The starting design was a 66-residue helical minibinder against ArsD, the trans-acting repressor of the arsenical resistance operon, from Eubacterium. All structures and binding effects described here were computed, not measured in a laboratory.

Target: MGMAEINIYETTLNHNGEQGIIDFNVLLKAFQNAGITINVFNIWDNPSLMTEVRPVEQVLLQEGVEAMPITVVGGEIWKKGAYPDYSELMMWSAKTE

Starting design: MTKAEKLYEEHPEEIEFLLKVFGSREDLEKAFESEEVLNRAAKKWGEDPEELKKLIEKIIEEYFKN

The predicted pose of the binder on its target:
């Protein structure tokens, strides 16, 4: 099993709507059931994790809460402001294997 | 010192980071209307959720006072 490099930094706030969170949770469960490891880090669980990932910290300090959710693949930000969709997760999971 | 001041002093970097990222009293108060946020923060900082909400409101008020 390859190690996942897809890390999503979120707030669980509905700045982008509850529907976005619900839709992503469906995709997340489907990809995890398929053996793809996607890590989700909530800022309220451990804010210090956000400060340890420099691109994430910088974006959050510059753009604020509206930048979340932030998706990091291979140490680089690949999406911000919305959760990944199906096509994005498919593309990115192929890169992390 | 107050309970709110004690909470801040126990976790100053984390709380200040959150205050900066959310950036306003309105955004922080909106965040803590979510039971999930309140419960996560309460678990993280070892507080009762209802008590934490009171403490956070005092911290927010003081931070955005000026």
């Amino acid at each position: 099993m390859g190690m996942a490099e897809i890390n999503i930094y979120e707030t669980t706030l509905n700045h982008n709507g509850e529907q976005g969170i619900i839709d992503f949770n469906v995709l997340l469960k489907a990809f995890q059931n398929a053996g793809i490891t996607i890590n989700v880090f909530n800022i309220w669980d451990n804010p210090s994790l956000m400060t340890e990932v420099r691109p994430v910290e910088q974006v959050l300090l510059q753009e604020g809460v509206e930048a979340m959710p932030i998706t990091v693949v291979g140490g680089e930000i690949w999406k911000k402001g919305a959760y990944p969709d199906y096509s994005e997760l498919m593309m990115w999971s192929a890169k992390t294997e | 010192m107050t309970k709110a001041e004690k909470l801040y002093e126990e976790h100053p970097e984390e709380i200040e980071f959150l205050l900066k990222v959310f950036g306003s009293r309105e955004d922080l108060e909106k965040a803590f209307e979510s039971e999930e946020v309140l419960n996560r923060a309460a678990k993280k900082w070892g507080e009762d959720p209802e008590e934490l909400k009171k403490l956070i409101e005092k911290i927010i008020e003081e931070y955005f006072k000026n």

On the binder's second helix, E14 hydrogen-bonded to target S48, F17 lay against target M50, T51, L60 and L61, and K20 also touched L61. Binder V21 met target L60, G64 and V65, making a backbone-to-backbone hydrogen bond with V65. Binder L18, F22, F32, V37 and R40 gathered around target W44. From the fourth helix, R40 also formed a salt bridge with target D45, and E36 rested on target T12.

Each trial applied replacements to the parent, meaning the best design up to that point, and was compared with it.

## Trial 1: A31I

A31I was predicted to weaken binding. The alanine, in the binder's third helix, had only grazed target W44, whereas isoleucine packed against both L13 and W44. The added contact does not explain the loss, and A31 stayed.

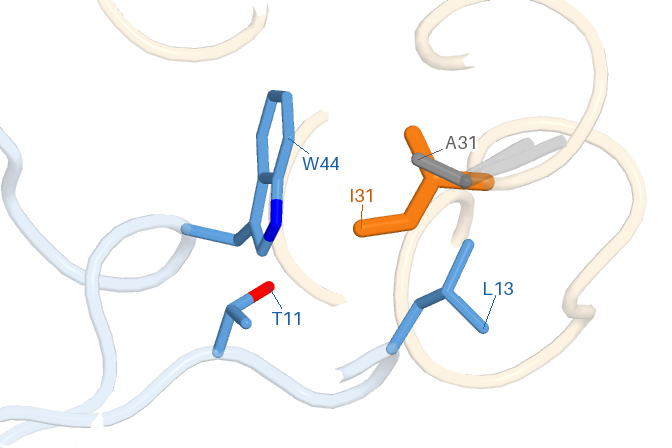
A31I beside target T11, L13 and W44, with the old side chain gray, the new one orange and target residues blue. Here and below, any dashes link polar atoms that lie close in one sampled model; a bond that most other predictions lack is treated as absent in the text.

## Trial 2: K44H

K44H gave a predicted gain. This lysine in the binder's fourth helix had only brushed target W44 through P47. Histidine packed on D45, N46 and P47 and hydrogen-bonded to the D45 backbone, so a compact polar ring seemed to fit better than a long, flexible chain. The variant became the parent.

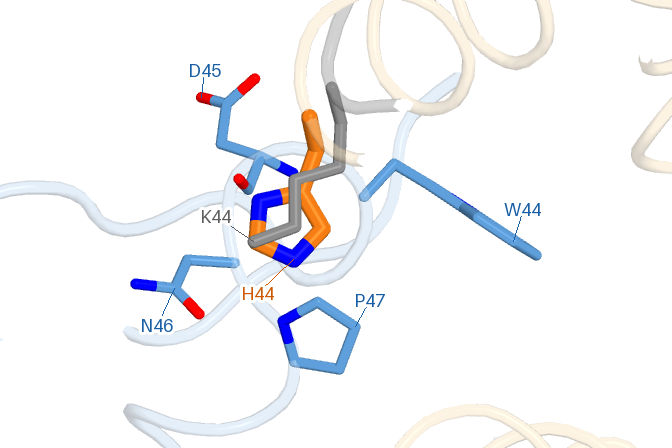
K44H with target W44, D45, N46 and P47.

## Trial 3: E14F/V37W/R40P

E14F/V37W/R40P ranked far lower and was dropped. No reliable binding pose emerged. The replacements removed the side chains that bonded to target S48 and D45, put a bulky ring where valine had met T12 and W44, and placed proline in a helix. Any of these could have been responsible.

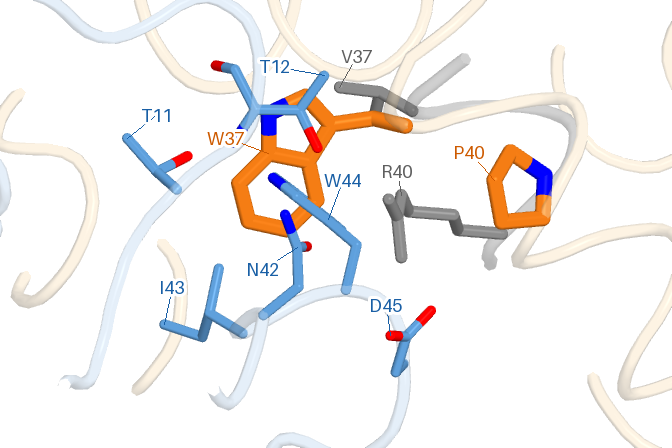
V37W and R40P laid onto the parent's pose, near target T11, T12 and N42 through D45.

## Trial 4: L18I/F22Y/S34N

L18I/F22Y/S34N was predicted to bind better. Binder Y22 kept the phenylalanine's packing on target W44 and V65, while its hydroxyl allowed new hydrogen bonds to T11 and W44. I18 held on to target W44 and P47 but lost I43, and N34, in a binder loop, lightly touched target L13 and N14 as well as T12. The hydrogen bonds were a plausible source of the gain, though no replacement was tested alone. All three were carried forward in the new parent.

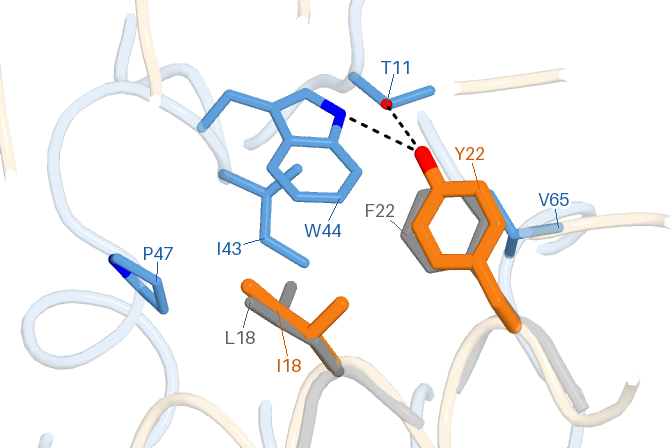
F22Y and L18I among target T11, I43, W44, P47 and V65.

## Trial 5: R40E

R40E produced a predicted loss. Arginine had packed along target N42, W44 and D45 and paired with the D45 carboxylate. Glutamate kept only the W44 packing and brought a negative charge close to D45. The missing salt bridge probably mattered, and R40 was retained.

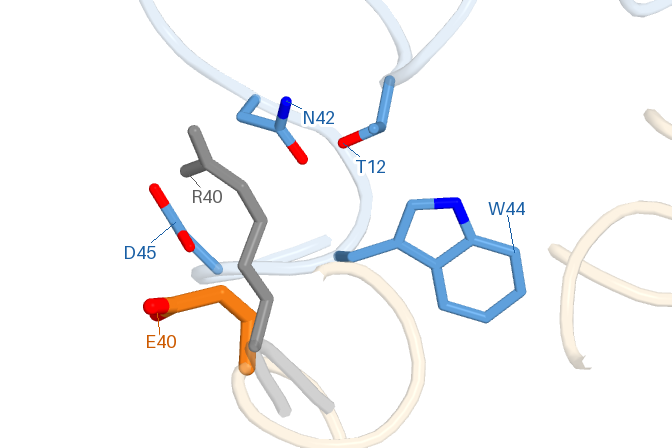
R40E with target T12, N42, W44 and D45.

## Trial 6: I18V/V21P/V37R

I18V/V21P/V37R was predicted to be strongly deleterious and was not kept. Its placement on the target was uncertain. Proline lacks an amide hydrogen and may have distorted the helix where binder V21 bonded to the backbone of target V65. However, the side chains at 18 and 37, both on target W44, changed too, leaving the cause open.

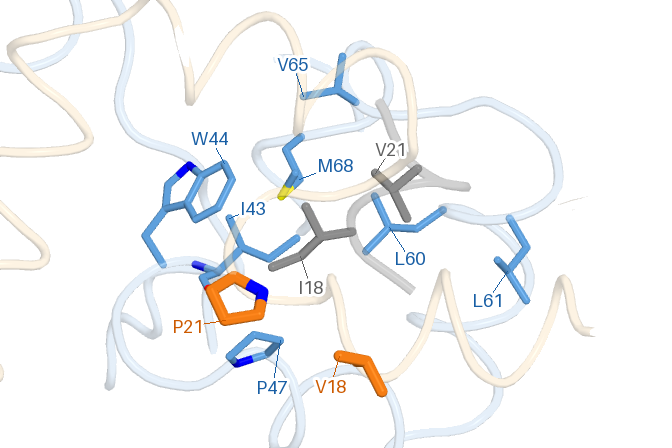
V21P and I18V laid onto the parent's pose, near target I43, W44, P47, L60, L61, V65 and M68.

## Trial 7: I18Q/Y22F/E36L

With I18Q/Y22F/E36L the design ranked much lower, so the parent stood. There was no trustworthy pose to inspect. The variant put a polar group where isoleucine had met target W44 and P47, removed the tyrosine hydroxyl and made the neighbor of target T12 nonpolar. These effects could not be separated.

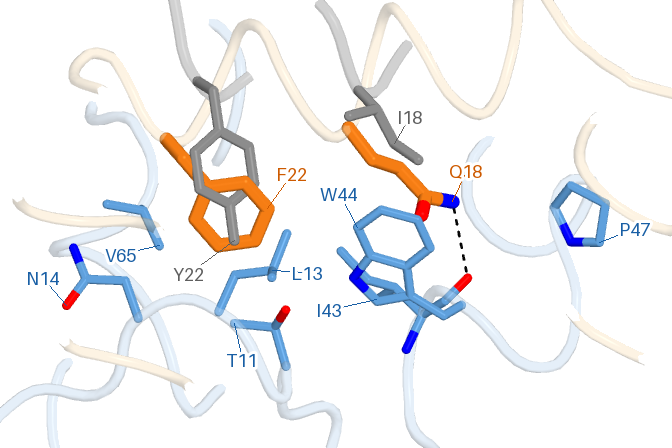
Y22F and I18Q with target T11, L13, N14, I43, W44, P47 and V65.

## Trial 8: R40G

R40G brought a large predicted loss and was rejected. Glycine scarcely touched target W44 and D45 and could form no salt bridge; it also tends to destabilize helices. Binder L28 and A31 gained packing on W44, which apparently did not compensate.

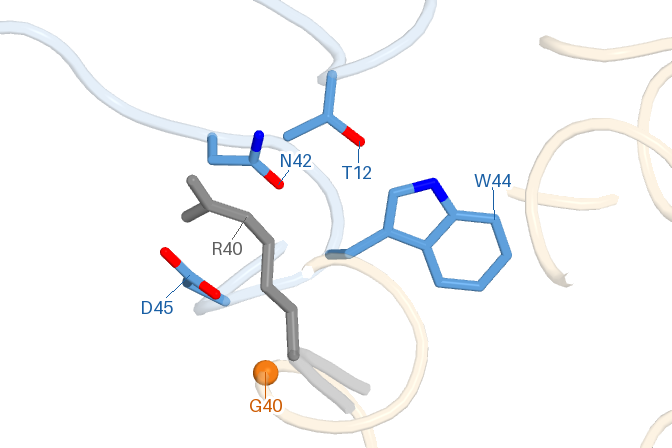
R40G near target T12, N42, W44 and D45.

## Trial 9: E14L/Y22F/A41M

E14L/Y22F/A41M was predicted to bind far worse and was set aside. The complex could not be modelled with confidence. Leucine and phenylalanine lacked the groups that had hydrogen-bonded to target S48, T11 and W44, while methionine added bulk at a fourth-helix position that had just grazed W44. No single replacement could be blamed.

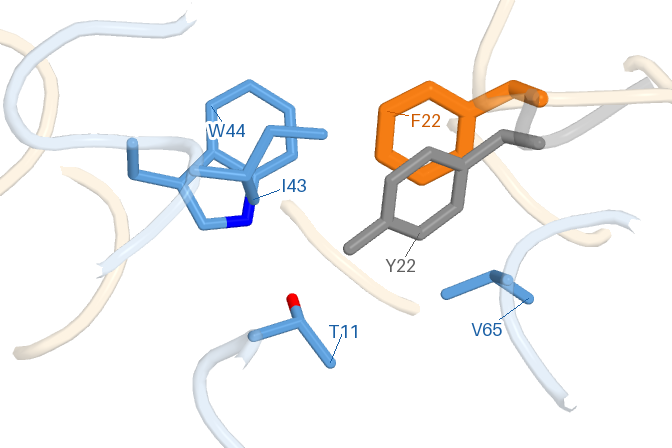
Y22F laid onto the parent's pose, beside target T11, I43, W44 and V65.

## Trial 10: F17L/I18V/E36S

F17L/I18V/E36S was predicted to weaken binding sharply. Binder F17 had spanned target I43, M50, T51, E57, L60 and L61, but leucine reached only P47, M50 and T51. V18 kept target W44 and P47 and added I43, while S36 had little contact with target T12. Losing the ring's broad coverage was a likely contributor, though it was not isolated. The parent was unchanged.

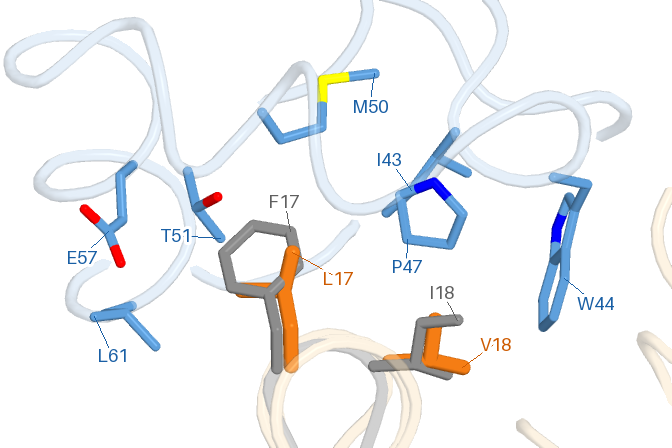
F17L and I18V against target I43, W44, P47, M50, T51, E57 and L61.

## Trial 11: N34I

N34I ranked far below the parent and was discarded. Asparagine had lightly touched target T12, L13 and N14, and isoleucine did so with only T12 and L13. Elsewhere, binder A41 gained packing on target W44 and F17 lost it on target E57. Such small shifts hardly explain the result; the binder's loop may tolerate a branched, nonpolar residue poorly.

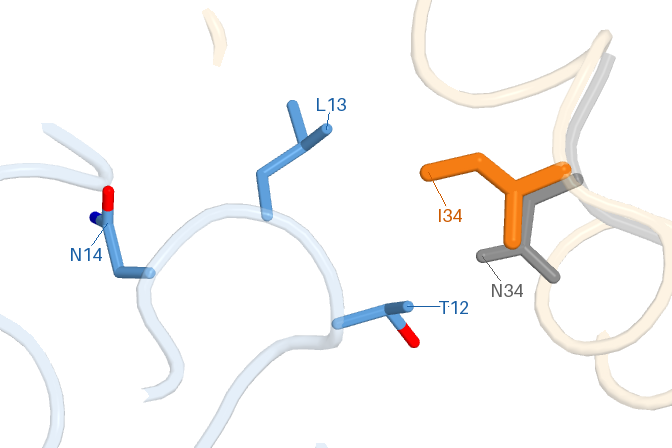
N34I next to target T12, L13 and N14.

## Trial 12: R40K

R40K was predicted to be neutral. Lysine reproduced both the packing on target N42, W44 and D45 and the salt bridge, suggesting that a long, positively charged side chain mattered more than arginine specifically. The parent kept R40.

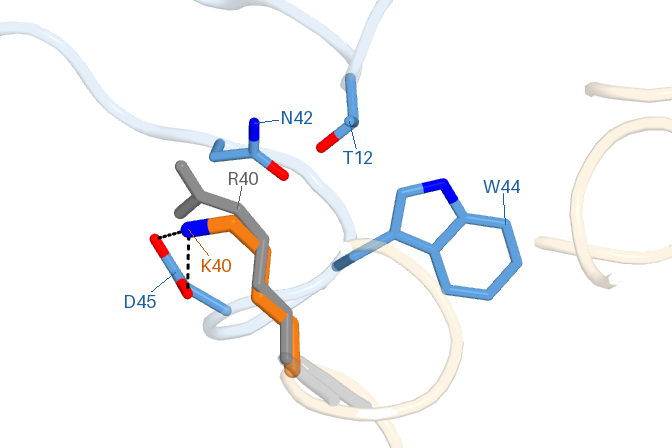
R40K with target T12, N42, W44 and D45.

## Trial 13: F32L

F32L left the ranking about the same. The phenylalanine, in the binder's third helix, had packed on target W44, whereas leucine made no lasting target contact. Binder H44 also lost its packing on target P47. Those contacts appeared dispensable here, but without a gain F32 stayed.

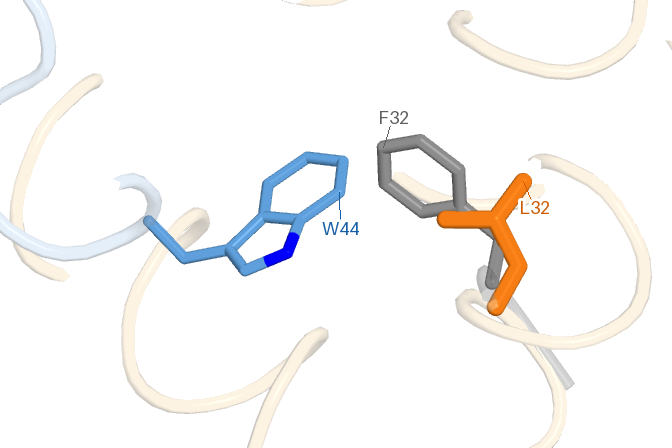
F32L beside target W44.

## Trial 14: E14R

For E14R the predicted loss was large. Glutamate had packed on target P47 and S48 and hydrogen-bonded to S48; with the longer, oppositely charged arginine, no dependable pose was found. This lone replacement suggested that the glutamate helped position the binder, and E14 was retained.

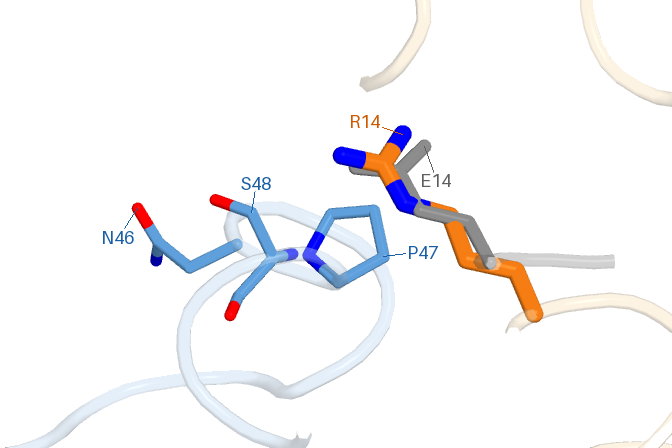
E14R with target N46, P47 and S48.

## Trial 15: E36Y

E36Y was predicted to be deleterious and was not adopted. Glutamate had packed on target T12, which tyrosine only skimmed. The rigid ring may have been less able to settle against that loop residue.

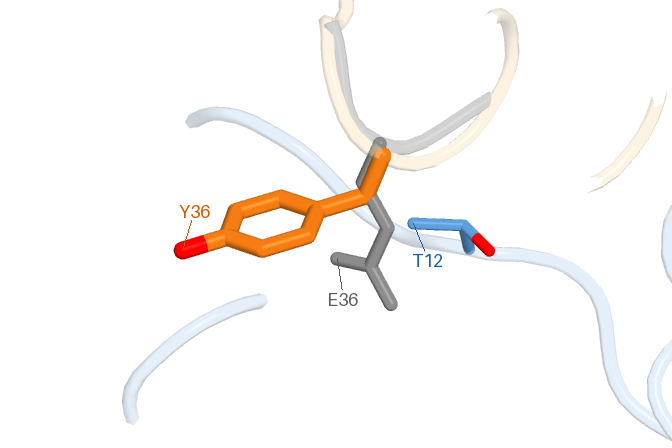
E36Y beside target T12.

## Trial 16: E14T/Y22L/A31K

E14T/Y22L/A31K ranked much lower and was dropped. It gave no credible pose. Threonine may have been too short to reach target S48, leucine could not make the tyrosine's hydrogen bonds, and lysine introduced charge near target W44. Their separate contributions remained unknown.

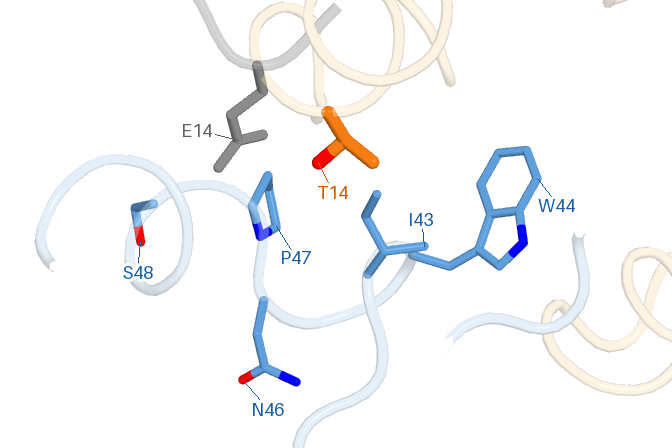
E14T with target I43, W44, N46, P47 and S48.

## Trial 17: E14L/F32D/H44M

A large predicted loss followed E14L/F32D/H44M, and the parent remained. How the variant sat on the target was unresolved. It gave up the side chains that hydrogen-bonded to target S48 and the D45 backbone, and swapped a ring on target W44 for a carboxylate. Every variant lacking binder E14 had lost its pose, though the other replacements may have contributed here.

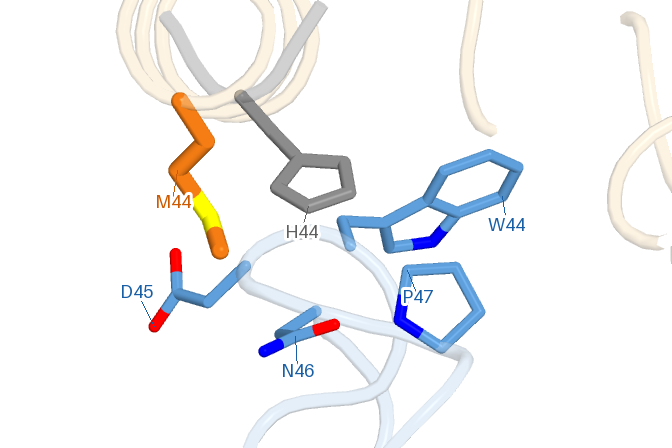
H44M laid onto the parent's pose, near target W44, D45, N46 and P47.

## Trial 18: R40F

R40F was predicted to bind much worse and was rejected. Phenylalanine still packed on target N42, W44 and D45 but formed no salt bridge. Binder E14 also lost packing on target S48, and F17 on target E57. Together with the lysine result, this suggested that packing could not substitute for positive charge.

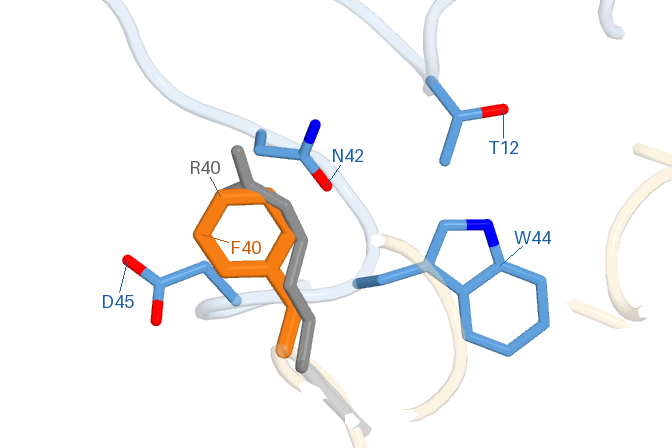
R40F with target T12, N42, W44 and D45.

## The final design

The best design came from trial 4 and carried L18I/F22Y/S34N/K44H. It ranked far higher than the starting design, and its interface was predicted with confidence.

Final design: MTKAEKLYEEHPEEIEFILKVYGSREDLEKAFENEEVLNRAAKHWGEDPEELKKLIEKIIEEYFKN

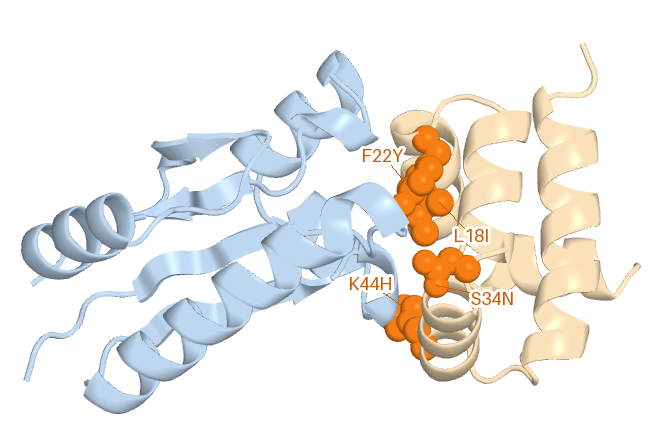
The whole final complex, with the target pale blue, the binder pale orange and side chains that differ from the start as orange spheres.

## What the target wants

The predictions favored a nonpolar core around target W44 and the M50 to V65 surface, edged with specific polar contacts. The clearest preferences, from single replacements, were arginine or lysine at binder position 40 to pair with target D45, histidine at 44 to bond to the D45 backbone, and glutamate at 14 facing target S48. The favored core had a broad aromatic ring at 17, aliphatic side chains at 18, 21 and 37, and tyrosine at 22 bonding to target T11 and W44, although these were only tested in combination. Position 32 accepted phenylalanine or leucine.

The predictions disfavored acidic or uncharged residues at binder position 40, arginine at 14, isoleucine in place of A31 or N34, and tyrosine in place of E36. Both variants with proline in an interface helix also fared badly, though each carried other replacements. Extra nonpolar bulk at the rim was no guarantee of stronger predicted binding.